Changing a nanobody's interface with a HicB family antitoxin

The target was a HicB family antitoxin from a type II toxin-antitoxin system of an Acidobacteriota bacterium, possibly just one domain of the protein. Its site consisted mainly of a strand and a helix, with small and hydrophobic side chains set among several acidic ones.

Target sequence: MAVVHIEAEIPWRIRRVYGEHWVGICDPLELTVESETWADLMEDIALTLDAMLHDLLSNNELDQFLQDRGWTAHGPTDGAEAVRFDVPFIPALVQPDDSTAAFHR

Starting nanobody (VHH): EVQLVESGGGLVQAGGSLRLFCAASGFTVSDVIMAWLRQAPGKRREWVALINKNGNTNYADSVKDRFTISRDNAKNTVSLQMNSLKPEDTAIYFCARFGPGVKVLWGQGTQVTVSS

Predicted complex (target, then binder):
Amino acid sequence: MAVVHIEAEIPWRIRRVYGEHWVGICDPLELTVESETWADLMEDIALTLDAMLHDLLSNNELDQFLQDRGWTAHGPTDGAEAVRFDVPFIPALVQPDDSTAAFHR
Amino acid sequence: EVQLVESGGGLVQAGGSLRLFCAASGFTVSDVIMAWLRQAPGKRREWVALINKNGNTNYADSVKDRFTISRDNAKNTVSLQMNSLKPEDTAIYFCARFGPGVKVLWGQGTQVTVSS
């Protein structure tokens, strides 16, 4: 097994849903992930990105996908061998209610 | 409602075999990436096998040649055939759906225990 390091800026908006669980939304990739804890969400996001890149690799679409987004990959040769992708992402905690307007009657 | 339900887990001796099943409802398994993942005690969850819309499969190196993922479009199910099981294969196994434009969904998991 080989590790391929991805250089990318992959923003994720993270918010807590009323007393239940955490939601991560990646608008550039159109992904939504929900998990019970912050730590689980971070792991689930990483796993989702790894799995998605594996699918792209198996379809011979990975190079074009990276090029279209200006991402680069560093690691072992492009083979049919199994690899693990180390994909960085940028979690940003957002407020569930970001309204700042005062309302008066 | 979208759901994934895993089954087929259990206790097995090393060298044995098990077949896991994942029943999907609320979506078509051939329209997305379907995967099996596992989480061993005290370890991170890891992907094990995937099958995409085109039927292409990919496997983690640790299970290659021992595990086989397959899809039954008529039953809307995905299965994982696990042969030559080892104690290190002991984990909770999860069925999952992935893909661009798709909300990632995890099943509740099914326990596989391989005794030495």

Structures and binding effects alike were computed rather than measured, so they may be mistaken. Numbering is sequential along each chain and follows no antibody scheme.

In the starting model, the binder's CDR3 made backbone hydrogen bonds with the target strand at Glu30 and Thr32. The target helix, from Asp44 to Asn59, met all three CDRs and framework residues including the binder's Trp47 and Trp106. Each round made one change to the best design so far, called the reference, and was compared with it.

1. Phe98Tyr, in CDR3, ranked lower than the starting design. The phenylalanine had rested against target Thr48 and Ala51. An added hydroxyl may have been hard to accommodate there, but the variant could not be placed reliably, so that remained a guess.

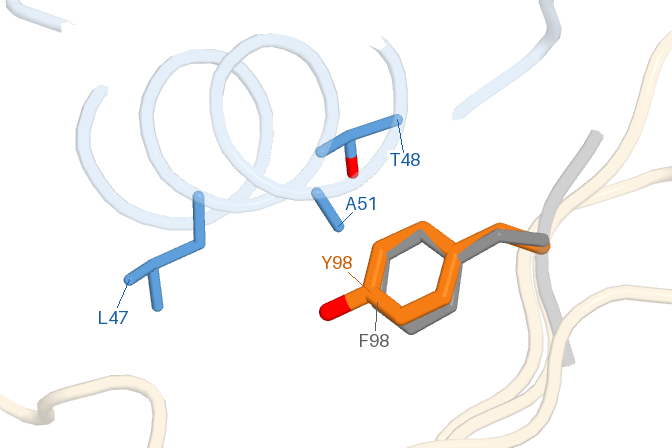
Phe98Tyr, with the old side chain in gray, the new one in orange and target Leu47, Thr48 and Ala51 in blue. In every panel, a dashed line is a polar contact in that particular model; the text goes by what most predictions agree on, which may be fewer bonds.

2. Asn52Thr, in CDR2, decreased predicted affinity. Asparagine had hydrogen-bonded to target Asp55 and Asn59. Threonine is shorter and branches next to the backbone, which might have made an awkward fit, though there was no dependable model of the complex to check.

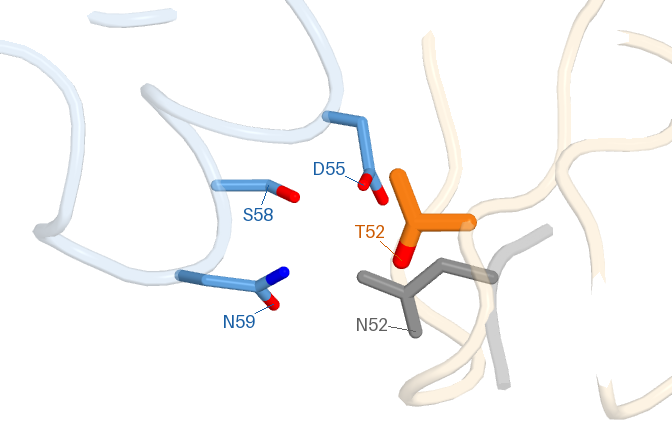
Asn52Thr beside target Asp55, Ser58 and Asn59.

3. Leu50Val, also in CDR2, ranked lower. Leucine had only grazed target Ala51, His54 and Asp55, and the valine variant's position on the target was uncertain. Such light contacts did not explain the drop.

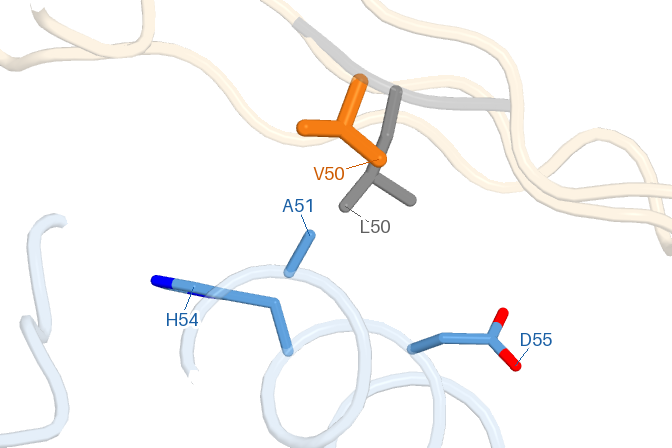
Leu50Val with target Ala51, His54 and Asp55.

4. With Asn52Tyr, predicted affinity decreased. A large ring replaced the amide that had bonded to target Asp55 and Asn59. Crowding was a plausible cause, although no trustworthy binding geometry emerged.

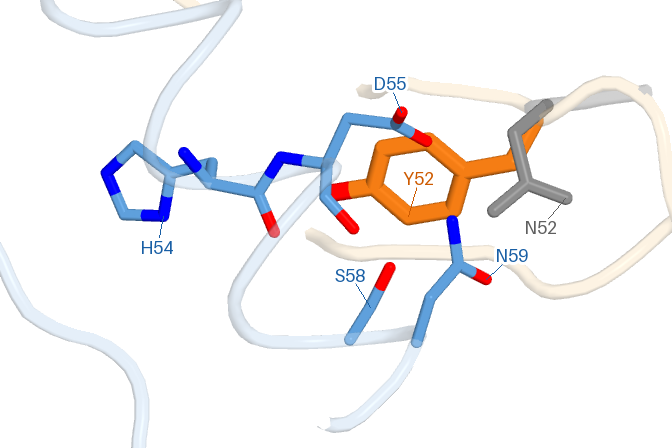
Asn52Tyr laid onto the earlier design's pose, near target His54, Asp55, Ser58 and Asn59.

5. Asn52Ser ranked higher and became the reference. Serine kept the hydrogen bond to target Asn59 but, in this model, gave up asparagine's contacts with Asp55. Elsewhere, binder Arg44 gained a salt bridge to target Glu43. Taken with threonine and tyrosine, this suggested that the position suited a small, polar side chain with no branch near the backbone.

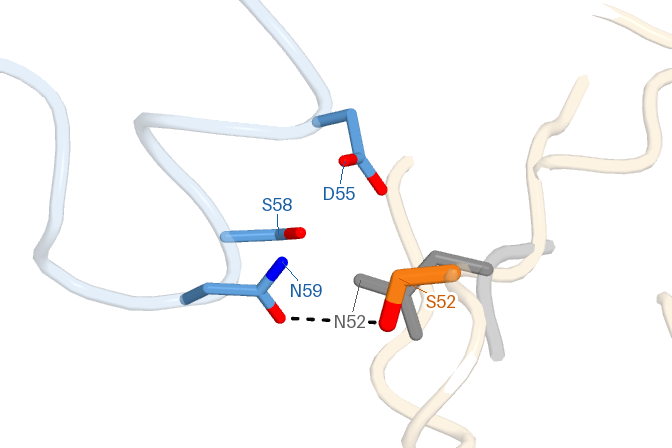
Asn52Ser beside target Asp55, Ser58 and Asn59.

6. Lys103Pro, in CDR3, left predicted affinity about the same and was not kept. Lysine had lain against target Thr32 and Glu34, forming a salt bridge with the latter, whereas proline touched only Thr32. Binder Leu50 gained contact with target Ala51, and binder Asp61 no longer sat close to the similarly charged target Glu81. Those shifts, or a stiffer loop, may have offset the lost bridge.

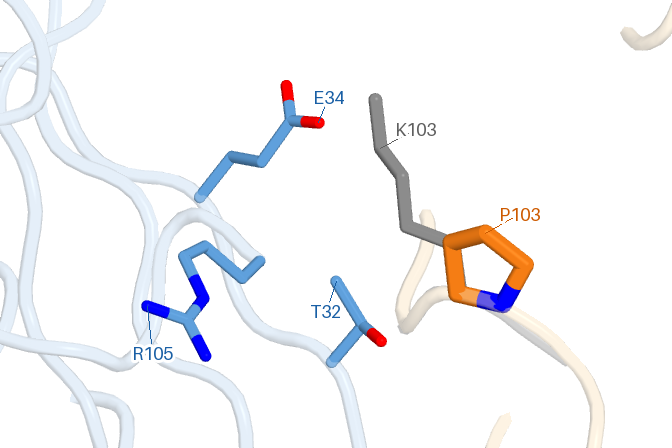
Lys103Pro with target Thr32, Glu34 and Arg105.

7. Ile33Leu, in CDR1, increased predicted affinity and was carried forward. Isoleucine had contacted target Asp55, and leucine reached Met52 as well. Binder Trp47 and Leu50 gained packing against target Ala51, as did binder Pro100 against target Met52, while some CDR2 contacts with the helix were lost. Moving the branch farther from the backbone probably gave a better fit to the nonpolar part of the helix.

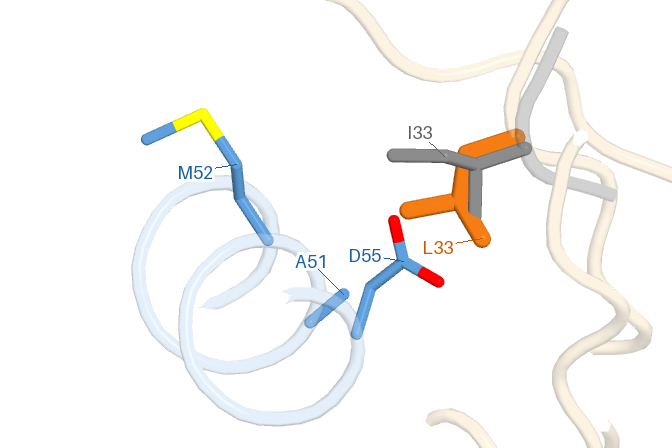
Ile33Leu facing target Ala51, Met52 and Asp55.

8. Leu33Ser ranked below the new reference. Serine hydrogen-bonded to target Asp55 but lacked leucine's packing against Met52 and Asp55. CDR2 also lost hydrogen bonds to the helix, and binder Phe98 shifted its contacts from target Thr48 toward Met52 and Asp55. The new polar contact apparently could not replace hydrophobic bulk.

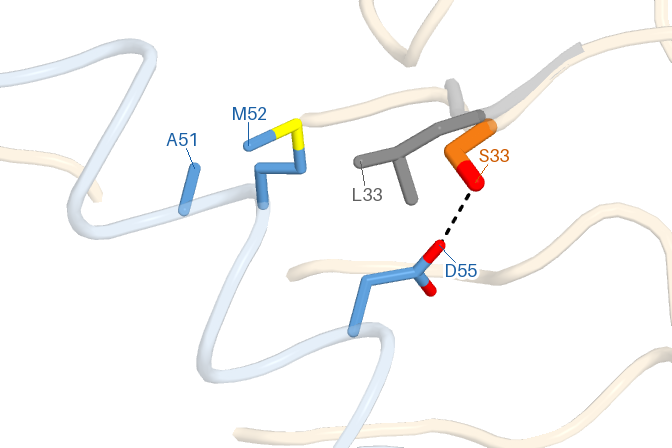
Leu33Ser facing target Ala51, Met52 and Asp55.

9. Val104Thr, in CDR3, ranked higher and joined the reference. Both residues made a backbone hydrogen bond with target Thr32, but threonine traded valine's packing against target Val33 for a hydrogen bond to Thr48. Binder Leu33 also picked up target Ala51, and binder Asn58 met target Ser58. Threonine has nearly the shape of valine, so the benefit likely came from its hydroxyl, which let one residue bond to both strand and helix.

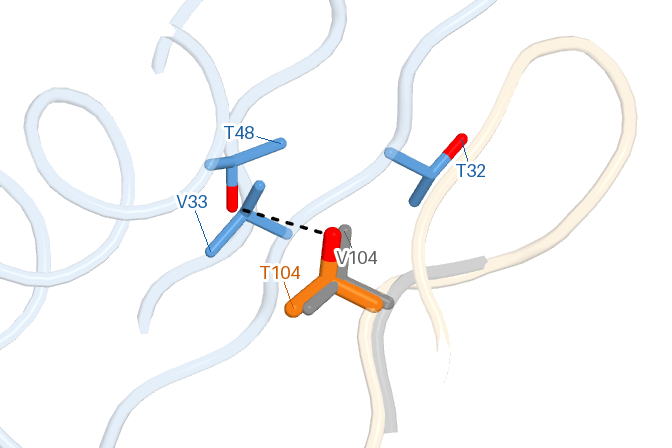
Val104Thr among target Thr32, Val33 and Thr48.

10. Leu50Tyr lowered predicted affinity. Tyrosine sat against target Ala51 and His54, just as leucine did by this stage. Among other shifts, binder Trp47 lost its hydrogen bond to target Asp50 and its contact with Ala51. The larger ring may have disturbed this neighbor while finding no new partner of its own.

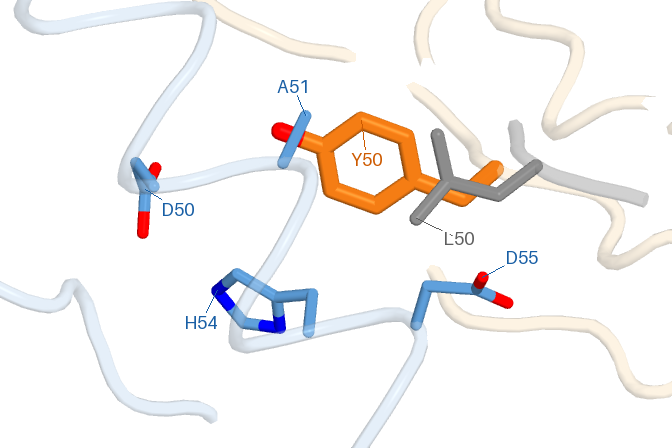
Leu50Tyr with target Asp50, Ala51, His54 and Asp55.

11. The Phe98Leu variant ranked lower. Where phenylalanine had packed against target Thr48 and Ala51, leucine hardly reached them. The hydrogen bond from binder Thr104 to target Thr48 disappeared, as did the salt bridge from binder Arg45 to target Asp44. Hydrophobicity alone seemed insufficient without the ring's reach and flat face.

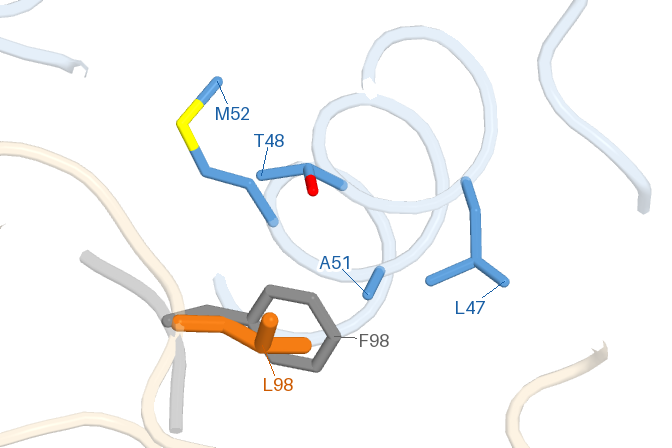
Phe98Leu near target Leu47, Thr48, Ala51 and Met52.

12. After Lys103Ala, predicted affinity decreased. Alanine still touched target Thr32 but lost both the packing and the salt bridge with Glu34, and binder Thr104 lost its bond to target Thr48. Proline had given up the same bridge at no clear cost in an earlier reference, so charge was probably only part of the story. Alanine may have lacked proline's compensating rigidity.

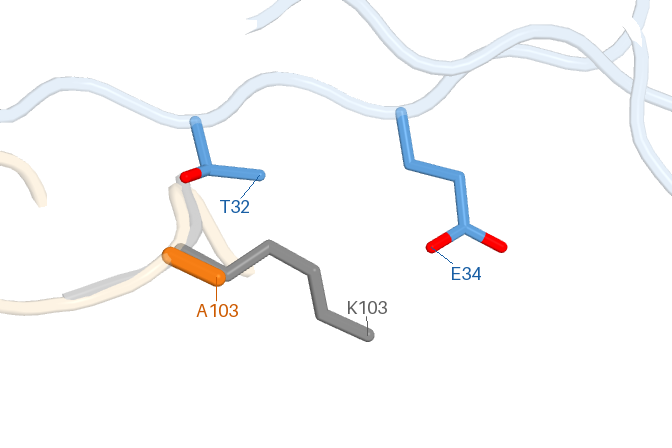
Lys103Ala beside target Thr32 and Glu34.

13. Phe98Asn ranked far lower. Asparagine made a hydrogen bond to the backbone of target Thr48, but the ring's packing against Thr48 and Ala51 was gone. Binder Arg45 and Trp47 also lost contact with target Leu47 and Ala51, respectively. A small polar amide likely left this central, largely nonpolar patch poorly filled.

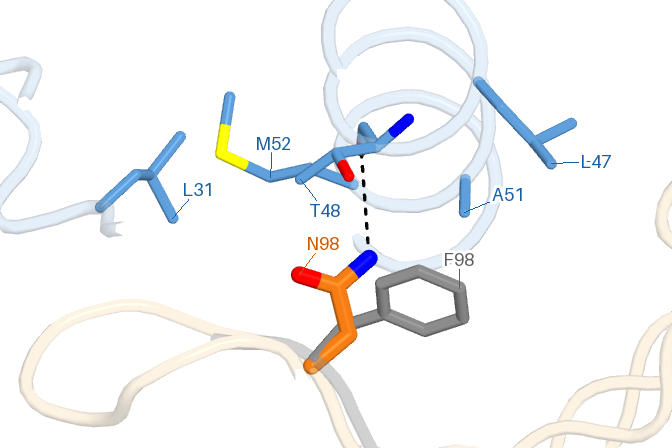
Phe98Asn with target Leu31, Leu47, Thr48, Ala51 and Met52.

14. Leu50Gly increased predicted affinity, making this variant the reference. Leucine had touched target Ala51 and His54, while glycine had no consistent partner. Binder Trp106 gained packing against target Leu47, but the losses included the bridge from binder Arg45 to target Asp44 and the bond from binder Trp47 to target Asp50. The contacts did not explain the gain. Since valine had ranked lower in the starting design, smaller was not simply better, and glycine's backbone freedom or complete lack of a side chain may have mattered.

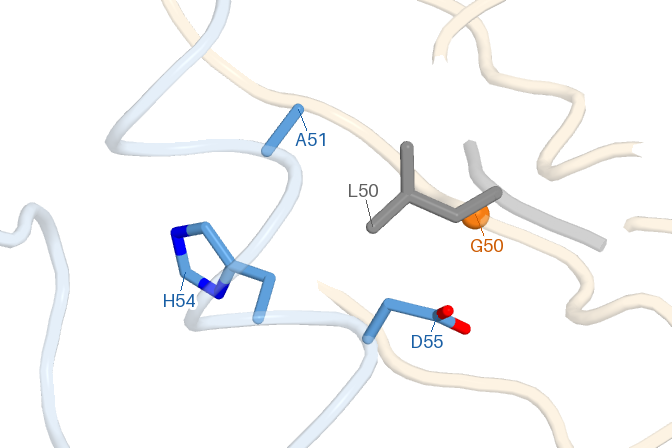
Leu50Gly with target Ala51, His54 and Asp55.

15. Thr28Ile, in CDR1, ranked about level with the reference and was dropped. Neither side chain made lasting contact with the target, which fitted a position outside the interface.

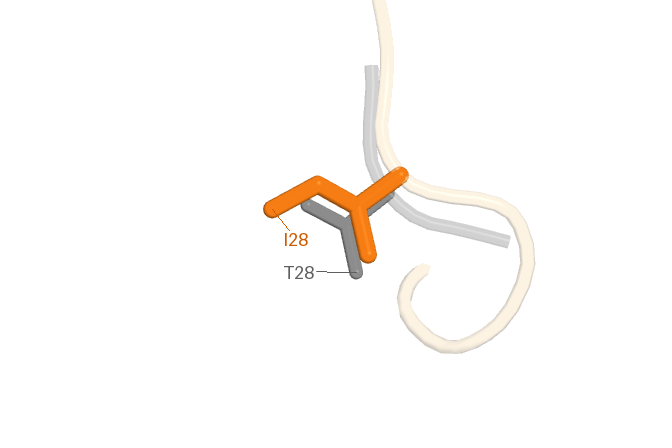
Thr28Ile, with no target residue near enough to be drawn.

16. Gly101Arg, in CDR3, left predicted affinity essentially unchanged, so glycine stayed. Arginine preserved the backbone hydrogen bond to target Glu30 and added packing and a salt bridge with it. The cost of desolvating and ordering a long, charged side chain may have cancelled those gains, and binder Arg44 also came close to another positive charge, target Arg84.

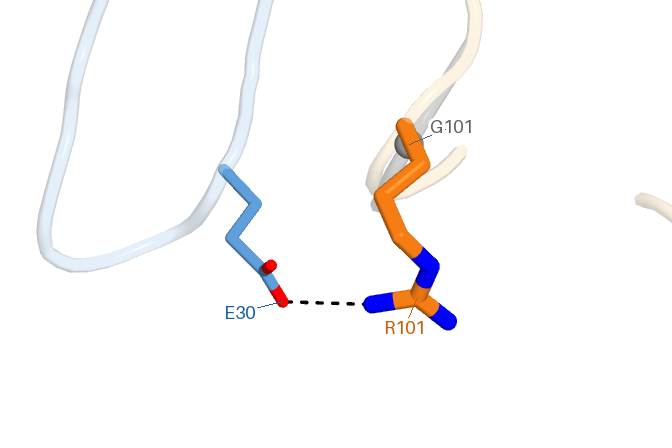
Gly101Arg beside target Glu30.

The best design was the one from round 14, carrying Ile33Leu, Leu50Gly, Asn52Ser and Val104Thr. It ranked far higher than the start, and its interface was predicted with confidence.

Final sequence: EVQLVESGGGLVQAGGSLRLFCAASGFTVSDVLMAWLRQAPGKRREWVAGISKNGNTNYADSVKDRFTISRDNAKNTVSLQMNSLKPEDTAIYFCARFGPGVKTLWGQGTQVTVSS

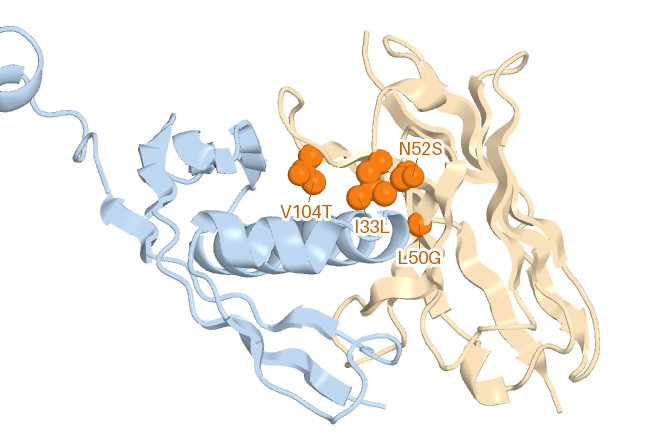
The whole final complex, with the target in pale blue, the binder in pale orange and the side chains that differ from the start as orange spheres.

Against this target, the predictions favored a binder that covered the helix with nonpolar side chains. Binder Phe98 lay over target Thr48 and Ala51, and outranked tyrosine, leucine and especially asparagine. Around it, binder Leu33 met target Ala51 and Asp55, binder Trp47 met target Ala51 and His54, and binder Arg45 and Trp106 covered target Leu47, though those framework residues were never varied. In CDR2, the predictions preferred glycine at 50 and a small hydrogen-bonding serine at 52, which joined binder Asn54 and Asn56 in bonding to target Asn59.

Along the strand, the favored design had backbone hydrogen bonds from binder Gly101 and Thr104, with the threonine also bonding to target Thr48. Binder Lys103 paired with target Glu34, although proline had served about as well. The predictions argued against small polar residues at binder positions 33 and 98, threonine or tyrosine at 52, valine or tyrosine at 50, and alanine at 103. Even on this acidic site, an extra salt bridge did not necessarily increase predicted affinity.